A minibinder against 2-amino-4-hydroxy-6-hydroxymethyldihydropteridine pyrophosphokinase

The surface that this binder covers spans two helices of the target, the loops that follow them and the neighboring strands. It combines a hydrophobic patch with exposed backbone and a border of charged side chains. The target is 2-amino-4-hydroxy-6-hydroxymethyldihydropteridine pyrophosphokinase from Balneolaceae, an enzyme of folate biosynthesis, and the binder is a helical protein of 88 residues.

Target sequence: MDTVIIAAGSNLGDRHDYLKKAGKFLSELSEGIVKKSSIWESEPVGDAKYTFLNSAILIETTRKPDELLNLLKDFERKCGREKDPQRWGPRVLDLDIIGFGDLVIDRETLIIPHPEYHRRLFVLCPMMEIIPEWTDPRNQKGLREIVGKAPEIEIKKTDLRW

Starting binder sequence: MSEEEEKEYRREEIEFYFNIYREFVEEFNKLKDEEEKEEELKVILVLIEIILEMIKESGDEKYDEDYEALKRERNRMKDLLKEVKRRR

Co-folded model of the target and the binder:
């Protein structure tokens, strides 16, 4: 059984509601522990008009990484269809596998640990809340060192629950 | 879980992060390199935000003075971070 770190984010629609739905879904996937971060709010990135709401969760699973990825992607698509059932709408929810036990995977379809997490304070801050002693299996760097080197953004912990 | 057990669990969690925070402050005070100082201050500020919210959520008056002290430390650490960046 592996401990998995999953990051969740939303910047379109009812962002808090999408994260609450994700929290319930991800909690039900767990075969063991469930540990959720607070929701963090960060400045818009790129062409986004709205702030991001971001969080992270620890779950335990016996599933293989590809199986979990497919479940996450299916859930994301369902959330998009609920907002606009007539078409494949914009993504209102992003779910990313950040880490999967001690696995290092480098495939075109799946890279674990996630290739960009180390530059994303909106992922790292939630991770500091739930697994501050985590070590990246690819390079043996601790989460605290990674946070210190990440680019700064305007980010704030909220009192929102998911 | 009883109210006493939940209160004790919350206190243990808060103390865990306080210990990490104190360790980082001690390491920061030993640093001489400005780049290392900047990196350490960023982590300290994240820890402060986490601890402040945990105390707030607990409603535990044991931490009332710590809460106010940490808010003052947050401001001081933000000012230090600006100073360190200016010197780099």
């Amino acid at each position: 059984m592996d401990t998995v770190i999953i990051a969740a984010g939303s910047n379109l629609g009812d962002r808090h509601d999408y994260l609450k739905k994700a929290g319930k879904f991800l909690s039900e996937l767990s075969e063991g522990i469930v540990k959720k971060s607070s929701i963090w709010e960060s400045e818009p990135v790129g062409d986004a008009k709205y702030t991001f709401l971001n969080s992270a969760i620890l779950i335990e699973t016996t599933r293989k990484p590809d199986e979990l990825l497919n479940l996450l992607k299916d859930f994301e698509r369902k959330c998009g269809r609920e907002k606009d059932p007539q078409r494949w709408g914009p993504r209102v929810l992003d779910l990313d596998i950040i880490g999967f036990g001690d696995l290092v995977i480098d495939r075109e379809t799946l890279i674990i640990p996630h290739p960009e997490y180390h530059r994303r304070l909106f992922v790292l801050c939630p991770m500091m809340e739930i697994i501050p002693e985590w070590t990246d299996p690819r390079n043996q760097k601790g989460l605290r060192e990674i946070v210190g080197k990440a680019p700064e953004i305007e980010i704030k912990k909220t009192d929102l629950r998911w | 879980m009883s109210e006493e057990e939940e209160k004790e669990y919350r206190r243990e969690e808060i103390e865990f992060y306080f210990n990490i925070y104190r360790e980082f402050v001690e390491e920061f005070n030993k640093l001489k390199d400005e780049e290392e100082k900047e990196e350490e201050l960023k982590v300290i500020l994240v820890l402060i935000e986490i601890i402040l919210e945990m105390i707030k959520e607990s409603g535990d008056e044991k931490y009332d003075e710590d809460y106010e002290a940490l808010k003052r430390e947050r401001n001081r650490m933000k000012d230090l971070l600006k100073e360190v960046k200016r010197r780099r």

At the start, V43, V46, L47 and I50 of the binder's second helix lie across a patch that includes the target's W40, C125, M128 and V147. From the first helix, F16, Y17 and I20 gather around the target's P132, while F24 rests on the target's R144. Each round mutates the best design so far and is compared with it. All structures are computed, and all outcomes are predictions from the modelled interface rather than measurements.

Round 1. Y17H, in the binder's first helix, is predicted to bind far more tightly. Like tyrosine, histidine hydrogen-bonds to the backbone of the target's M128 and E129 and rests on P132, although it no longer packs against E129. Elsewhere, the binder's E40 and K42 gain salt bridges to the target's R144 and E152, respectively, while I20 leaves R144 and hydrogen bonds to the target's A150 and K157 disappear. The shorter ring may let the binder settle into better charge pairing. H17 is carried forward.

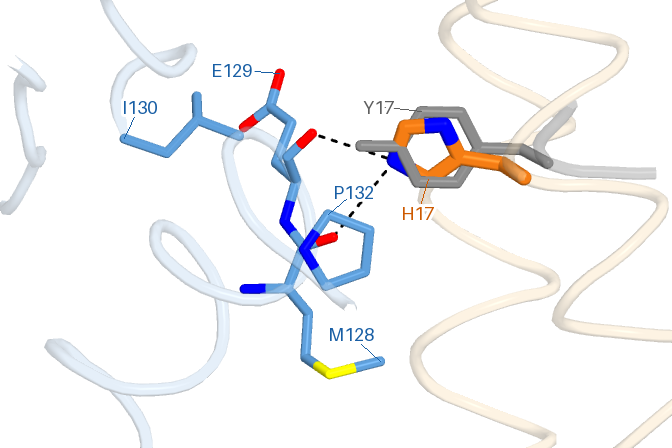
Y17H beside the target's M128, E129 and P132, with the old side chain gray, the new one orange and target residues blue. These views use one predicted model apiece and draw its polar contacts as dashes; the text counts only contacts that most of the models share.

Round 2. With I50Y in the second helix, predicted binding is much weaker. Isoleucine fits against the target's W40, M128 and E129, whereas the tyrosine variant cannot be placed reliably on the target. A long, rigid ring with a hydroxyl probably does not fit the space that suits a branched aliphatic group.

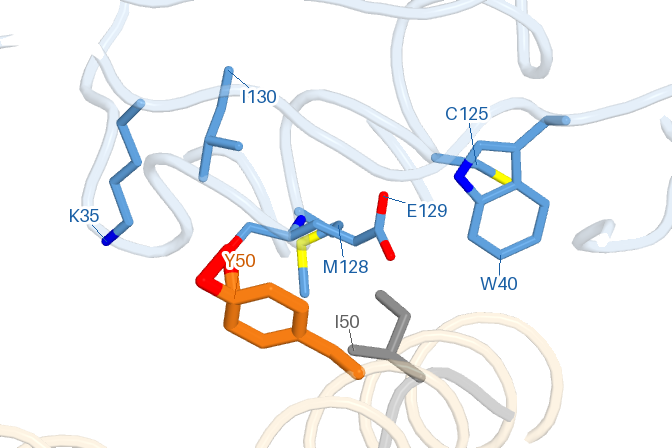
I50Y with the target's W40, C125, M128 and E129.

Round 3. E40V, also in the second helix, is expected to reduce affinity greatly. The glutamate lies against the target's R144 and pairs with its positive charge. Valine, short and neutral, makes no lasting contact, which suggests that this pairing contributes substantially.

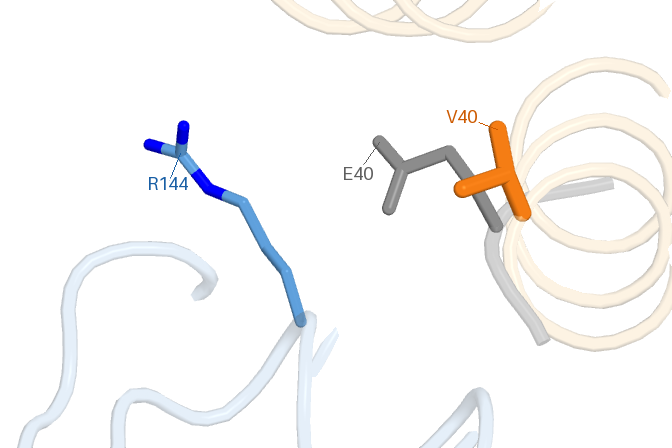
E40V near the target's R144.

Round 4. K42N, further along that helix, makes predicted affinity fall sharply. Lysine both packs against the target's E152 and forms a salt bridge with it, while asparagine leaves the binding arrangement uncertain. The loss of reach together with charge is a plausible cause.

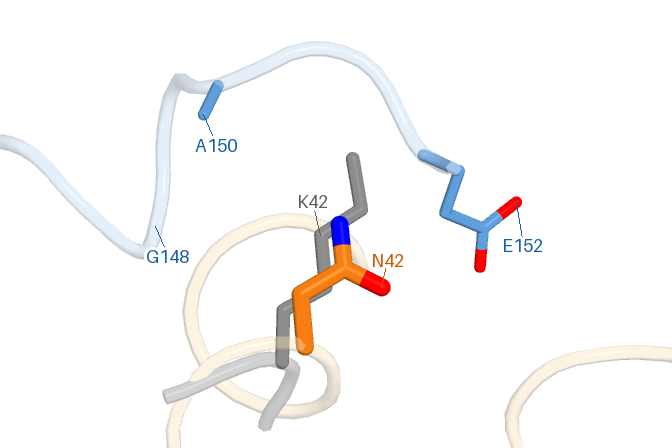
K42N with the target's G148, A150 and E152.

Round 5. With E40D, predicted binding is reduced. Aspartate keeps the negative charge but is one methylene shorter, and it loses the packing and salt bridge with the target's R144. The binder's E23 pairs with that arginine instead, without making up the difference. Position 40 appears to need length as well as charge.

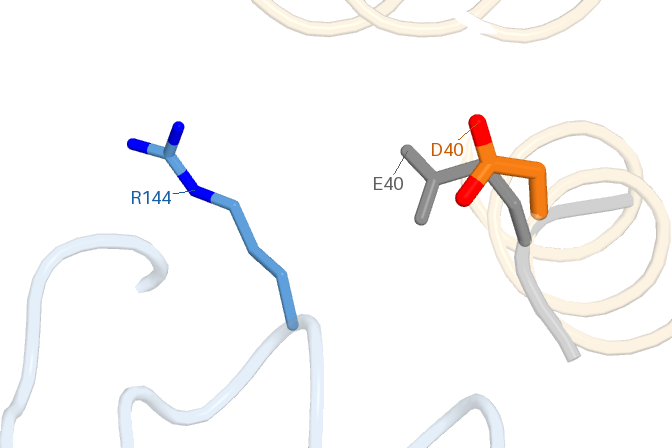
E40D beside the target's R144.

Round 6. H17N and E27Q, both in the first helix, are together predicted to bind far more weakly. Beforehand, H17 bonds to the target's backbone and rests on P132, while E27 only grazes the target's R144. Afterward, no dependable model of the complex emerges. Removing the histidine ring seems the likelier cause, but the two effects are not separated.

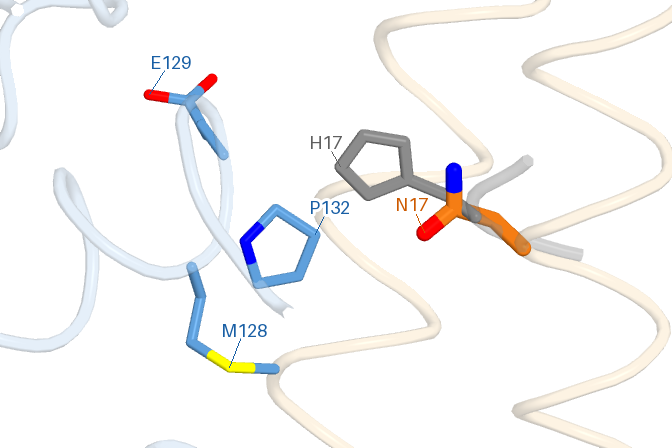
H17N with the target's M128, E129 and P132.

Round 7. When H17Y is combined with F24V in the first helix, predicted affinity falls. Tyrosine keeps the backbone hydrogen bonds, and valine still touches the target's R144. However, the binder's E40 loses its hold on R144, and E39 stops packing against the target's K149. This partly reverses round 1, consistent with position 17 influencing distant contacts, although F24V may contribute.

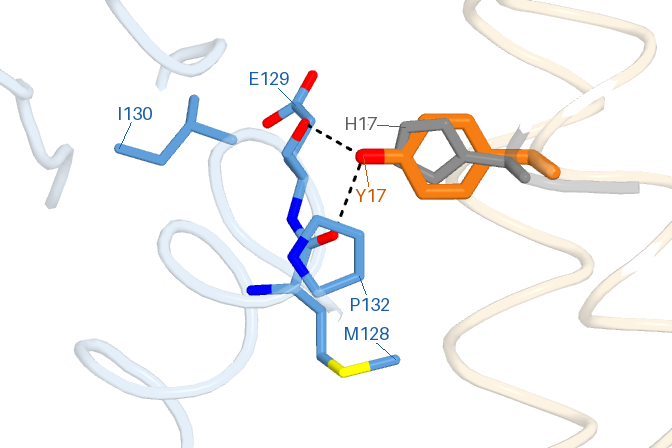
H17Y with the target's M128, E129 and P132.

Round 8. With F28L in the first helix and E49A in the second, predicted binding is improved. Neither position makes a persistent contact with the target before or after, so contacts do not explain the gain. Leucine and alanine both favor helices and might act through the binder's own structure. The pair joins H17 in the best design so far.

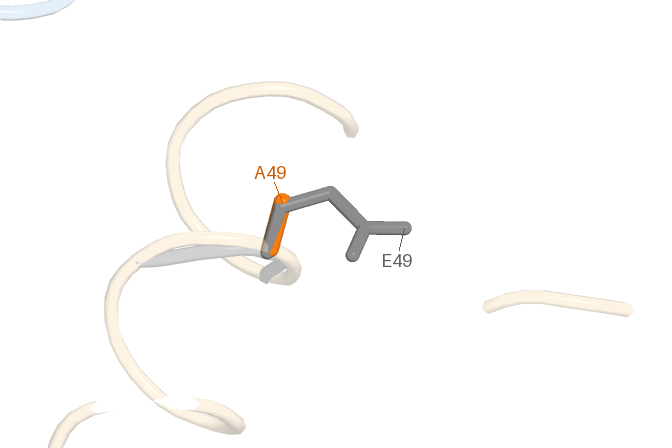
E49A, with no target residue near enough to be drawn.

Round 9. I20M and F24V, a turn apart in the first helix, leave predicted binding essentially unchanged. Methionine takes over the contact with the target's P132, and valine that with R144, so both sites seem to accept other hydrophobic shapes. The binder's E27 and E57 lose their respective contacts with the target's R144 and K157 at no evident net cost. Neither mutation is kept.

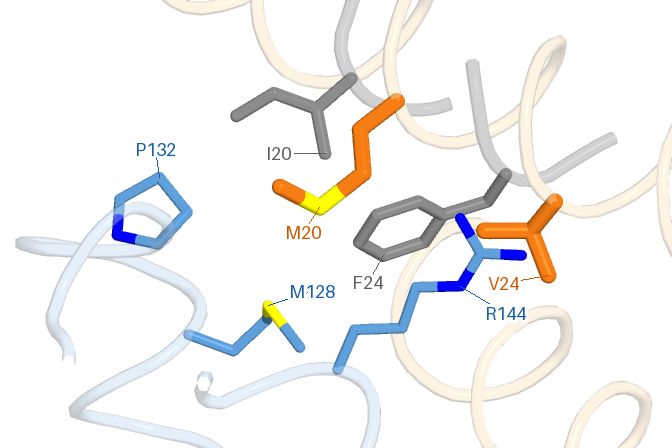
I20M and F24V with the target's M128, P132 and R144.

Round 10. E57R, in the second helix, is predicted to bind more weakly. Glutamate forms a salt bridge with the target's K157, whereas arginine makes a hydrogen bond to the target's S38. That bond probably cannot repay the cost of replacing an attractive charge with a repulsive one near the lysine.

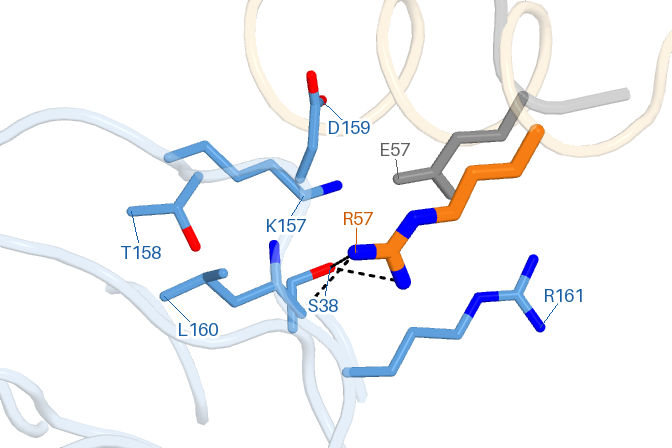
E57R with the target's S38, K157 and R161.

Round 11. K42Q together with E57R is expected to reduce affinity. Glutamine hydrogen-bonds to the backbone of the target's V147, G148 and A150 but gives up the salt bridge to E152. The new arginine contacts the target's D159 while sitting near the like charges of K157 and R161, and the binder's E40 loses its salt bridge. Because E57R is unfavorable alone, the share due to K42Q is unclear.

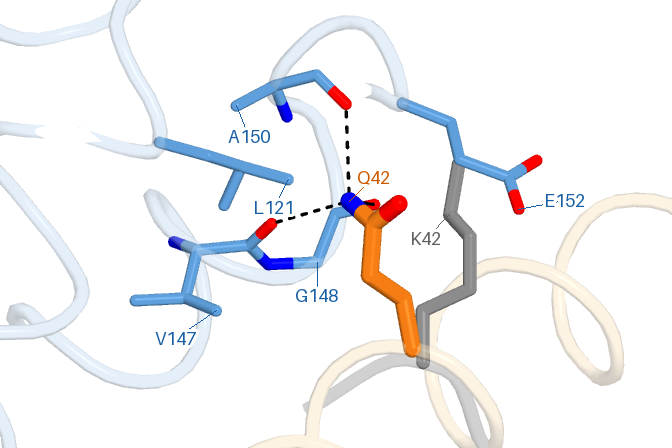
K42Q with the target's V147, G148, A150 and E152.

Round 12. With K42Q and the third-helix mutation L81F, predicted binding is about the same. Glutamine again trades the salt bridge for backbone hydrogen bonds, here to the target's V147 and A150. Phenylalanine reaches the target's E152, where leucine has no stable contact, and the binder's E23 replaces E40 as the partner of the target's R144. Gains and losses may cancel, and the pair is not retained.

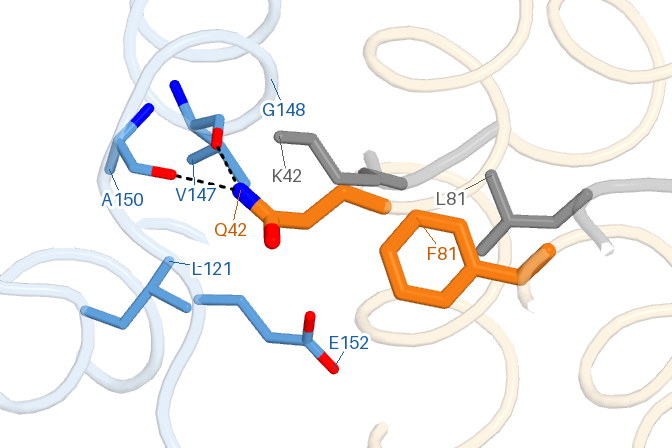
K42Q and L81F near the target's V147, A150 and E152.

Round 13. Pairing K42Q with M54Q in the second helix makes predicted binding weaker. Q42 bonds to the target's backbone as in round 12, again without the salt bridge. Methionine 54 only brushes the target's E129, and its replacement finds no regular partner. The bridge from the binder's E57 to the target's K157 also disappears. Lost charge pairing may explain the result, but neither mutation can be singled out.

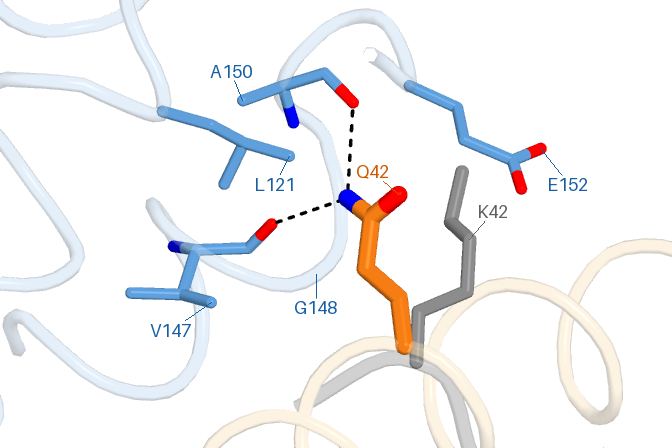
K42Q beside the target's V147, A150 and E152.

Round 14. E13L with H17Y, both in the first helix, makes predicted affinity fall steeply. Leucine cannot replace the glutamate's salt bridge to the target's K35. Tyrosine preserves the local hydrogen bonds, but the binder's E40 again loses its bridge to the target's R144, as does E57 to K157. The combined loss around the charged border is a likely explanation.

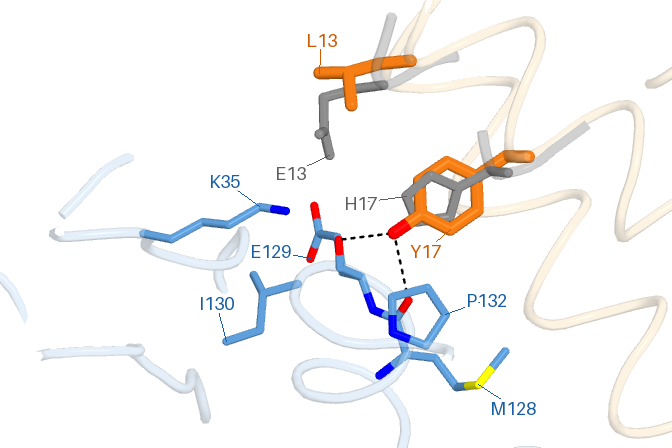
H17Y and E13L with the target's K35, M128, E129 and P132.

Round 15. E53D and E57R, a turn apart in the second helix, leave predicted binding roughly unchanged. Where E53 simply lies against the target's K157, aspartate also forms a salt bridge, despite the nearby acidic E129 and D159. R57 bonds to the backbone of the target's T158, close to the positive K157 and R161. Comparison with round 10 suggests that D53 compensates by taking over the pairing with K157. The best design so far stays as it is.

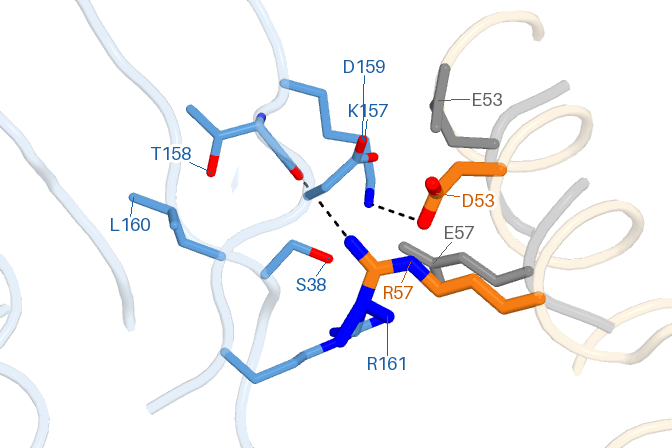
E57R and E53D with the target's K157, T158, D159 and R161.

Round 16. I20M alone has little effect on predicted affinity. Methionine rests on the target's P132 just as isoleucine does, supporting the tolerance inferred in round 9. Isoleucine is retained.

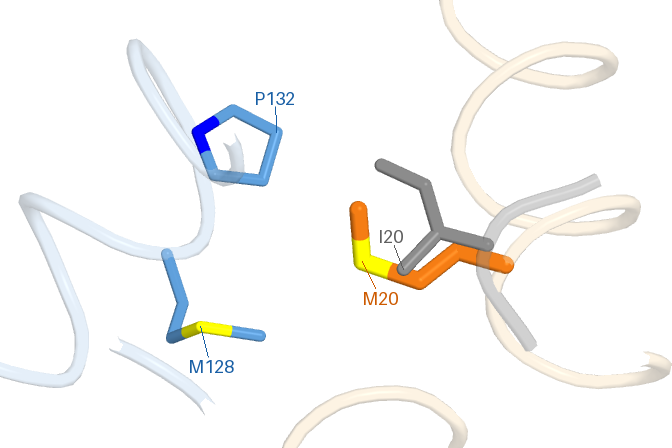
I20M with the target's M128 and P132.

Round 17. E39H and I50H, both in the second helix, are predicted to bind much more weakly. E39 lies against the target's G148 and K149 and pairs with the lysine's charge, while I50 covers the target's W40, M128 and E129. The variant has no trustworthy placement. Histidine supplies neither a negative charge nor an aliphatic surface, so either mutation could be responsible.

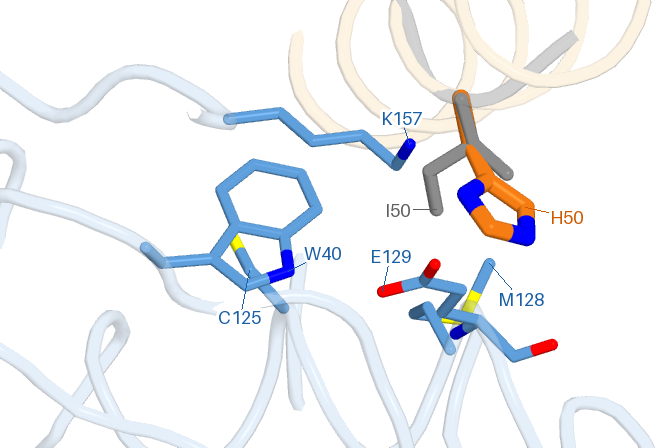
I50H, laid onto the earlier design's pose, with the target's W40, M128, E129 and K157.

The best design overall is that of round 8, carrying Y17H, F28L and E49A. It is predicted to bind far more tightly than the starting design, and its interface is modelled with confidence.

Final binder sequence: MSEEEEKEYRREEIEFHFNIYREFVEELNKLKDEEEKEEELKVILVLIAIILEMIKESGDEKYDEDYEALKRERNRMKDLLKEVKRRR

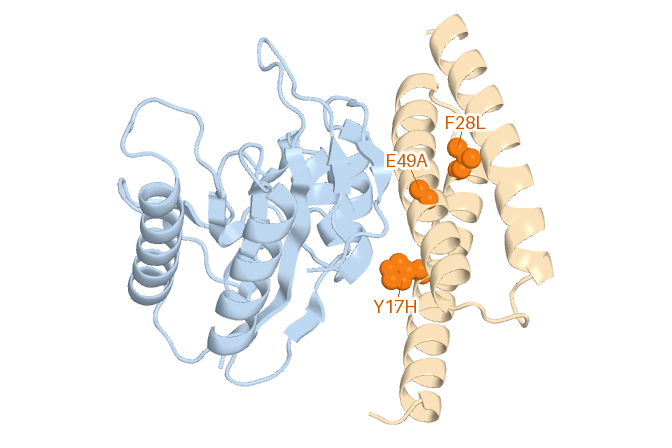
The whole final complex, with the target pale blue, the binder pale orange and the side chains that differ from the start as orange spheres.

Against this target, the predictions favor an aliphatic center, with the binder's V43, V46, L47 and I50 covering the target's V147, C125, M128 and W40. Beside it, they favor histidine at binder position 17, bonded to the backbone of the target's M128 and E129. Hydrophobic side chains at positions 16, 20 and 24 cover the target's P132 and R144, with some freedom of shape at 20 and 24. L28 and A49 are favored as a pair, although neither has a steady place in the interface.

Around the border, the predictions favor long side chains of complementary charge. Binder glutamates at 13, 39, 40 and 57 meet the target's K35, K149, R144 and K157, respectively, and lysines at 42 and 85 meet its E152. They argue against aromatic rings at 50, a return to tyrosine at 17 and short side chains at 40 or 42. Removing the charge at 42 or reversing it at 57 preserves predicted binding only in variants where another mutation engages the target residue left behind.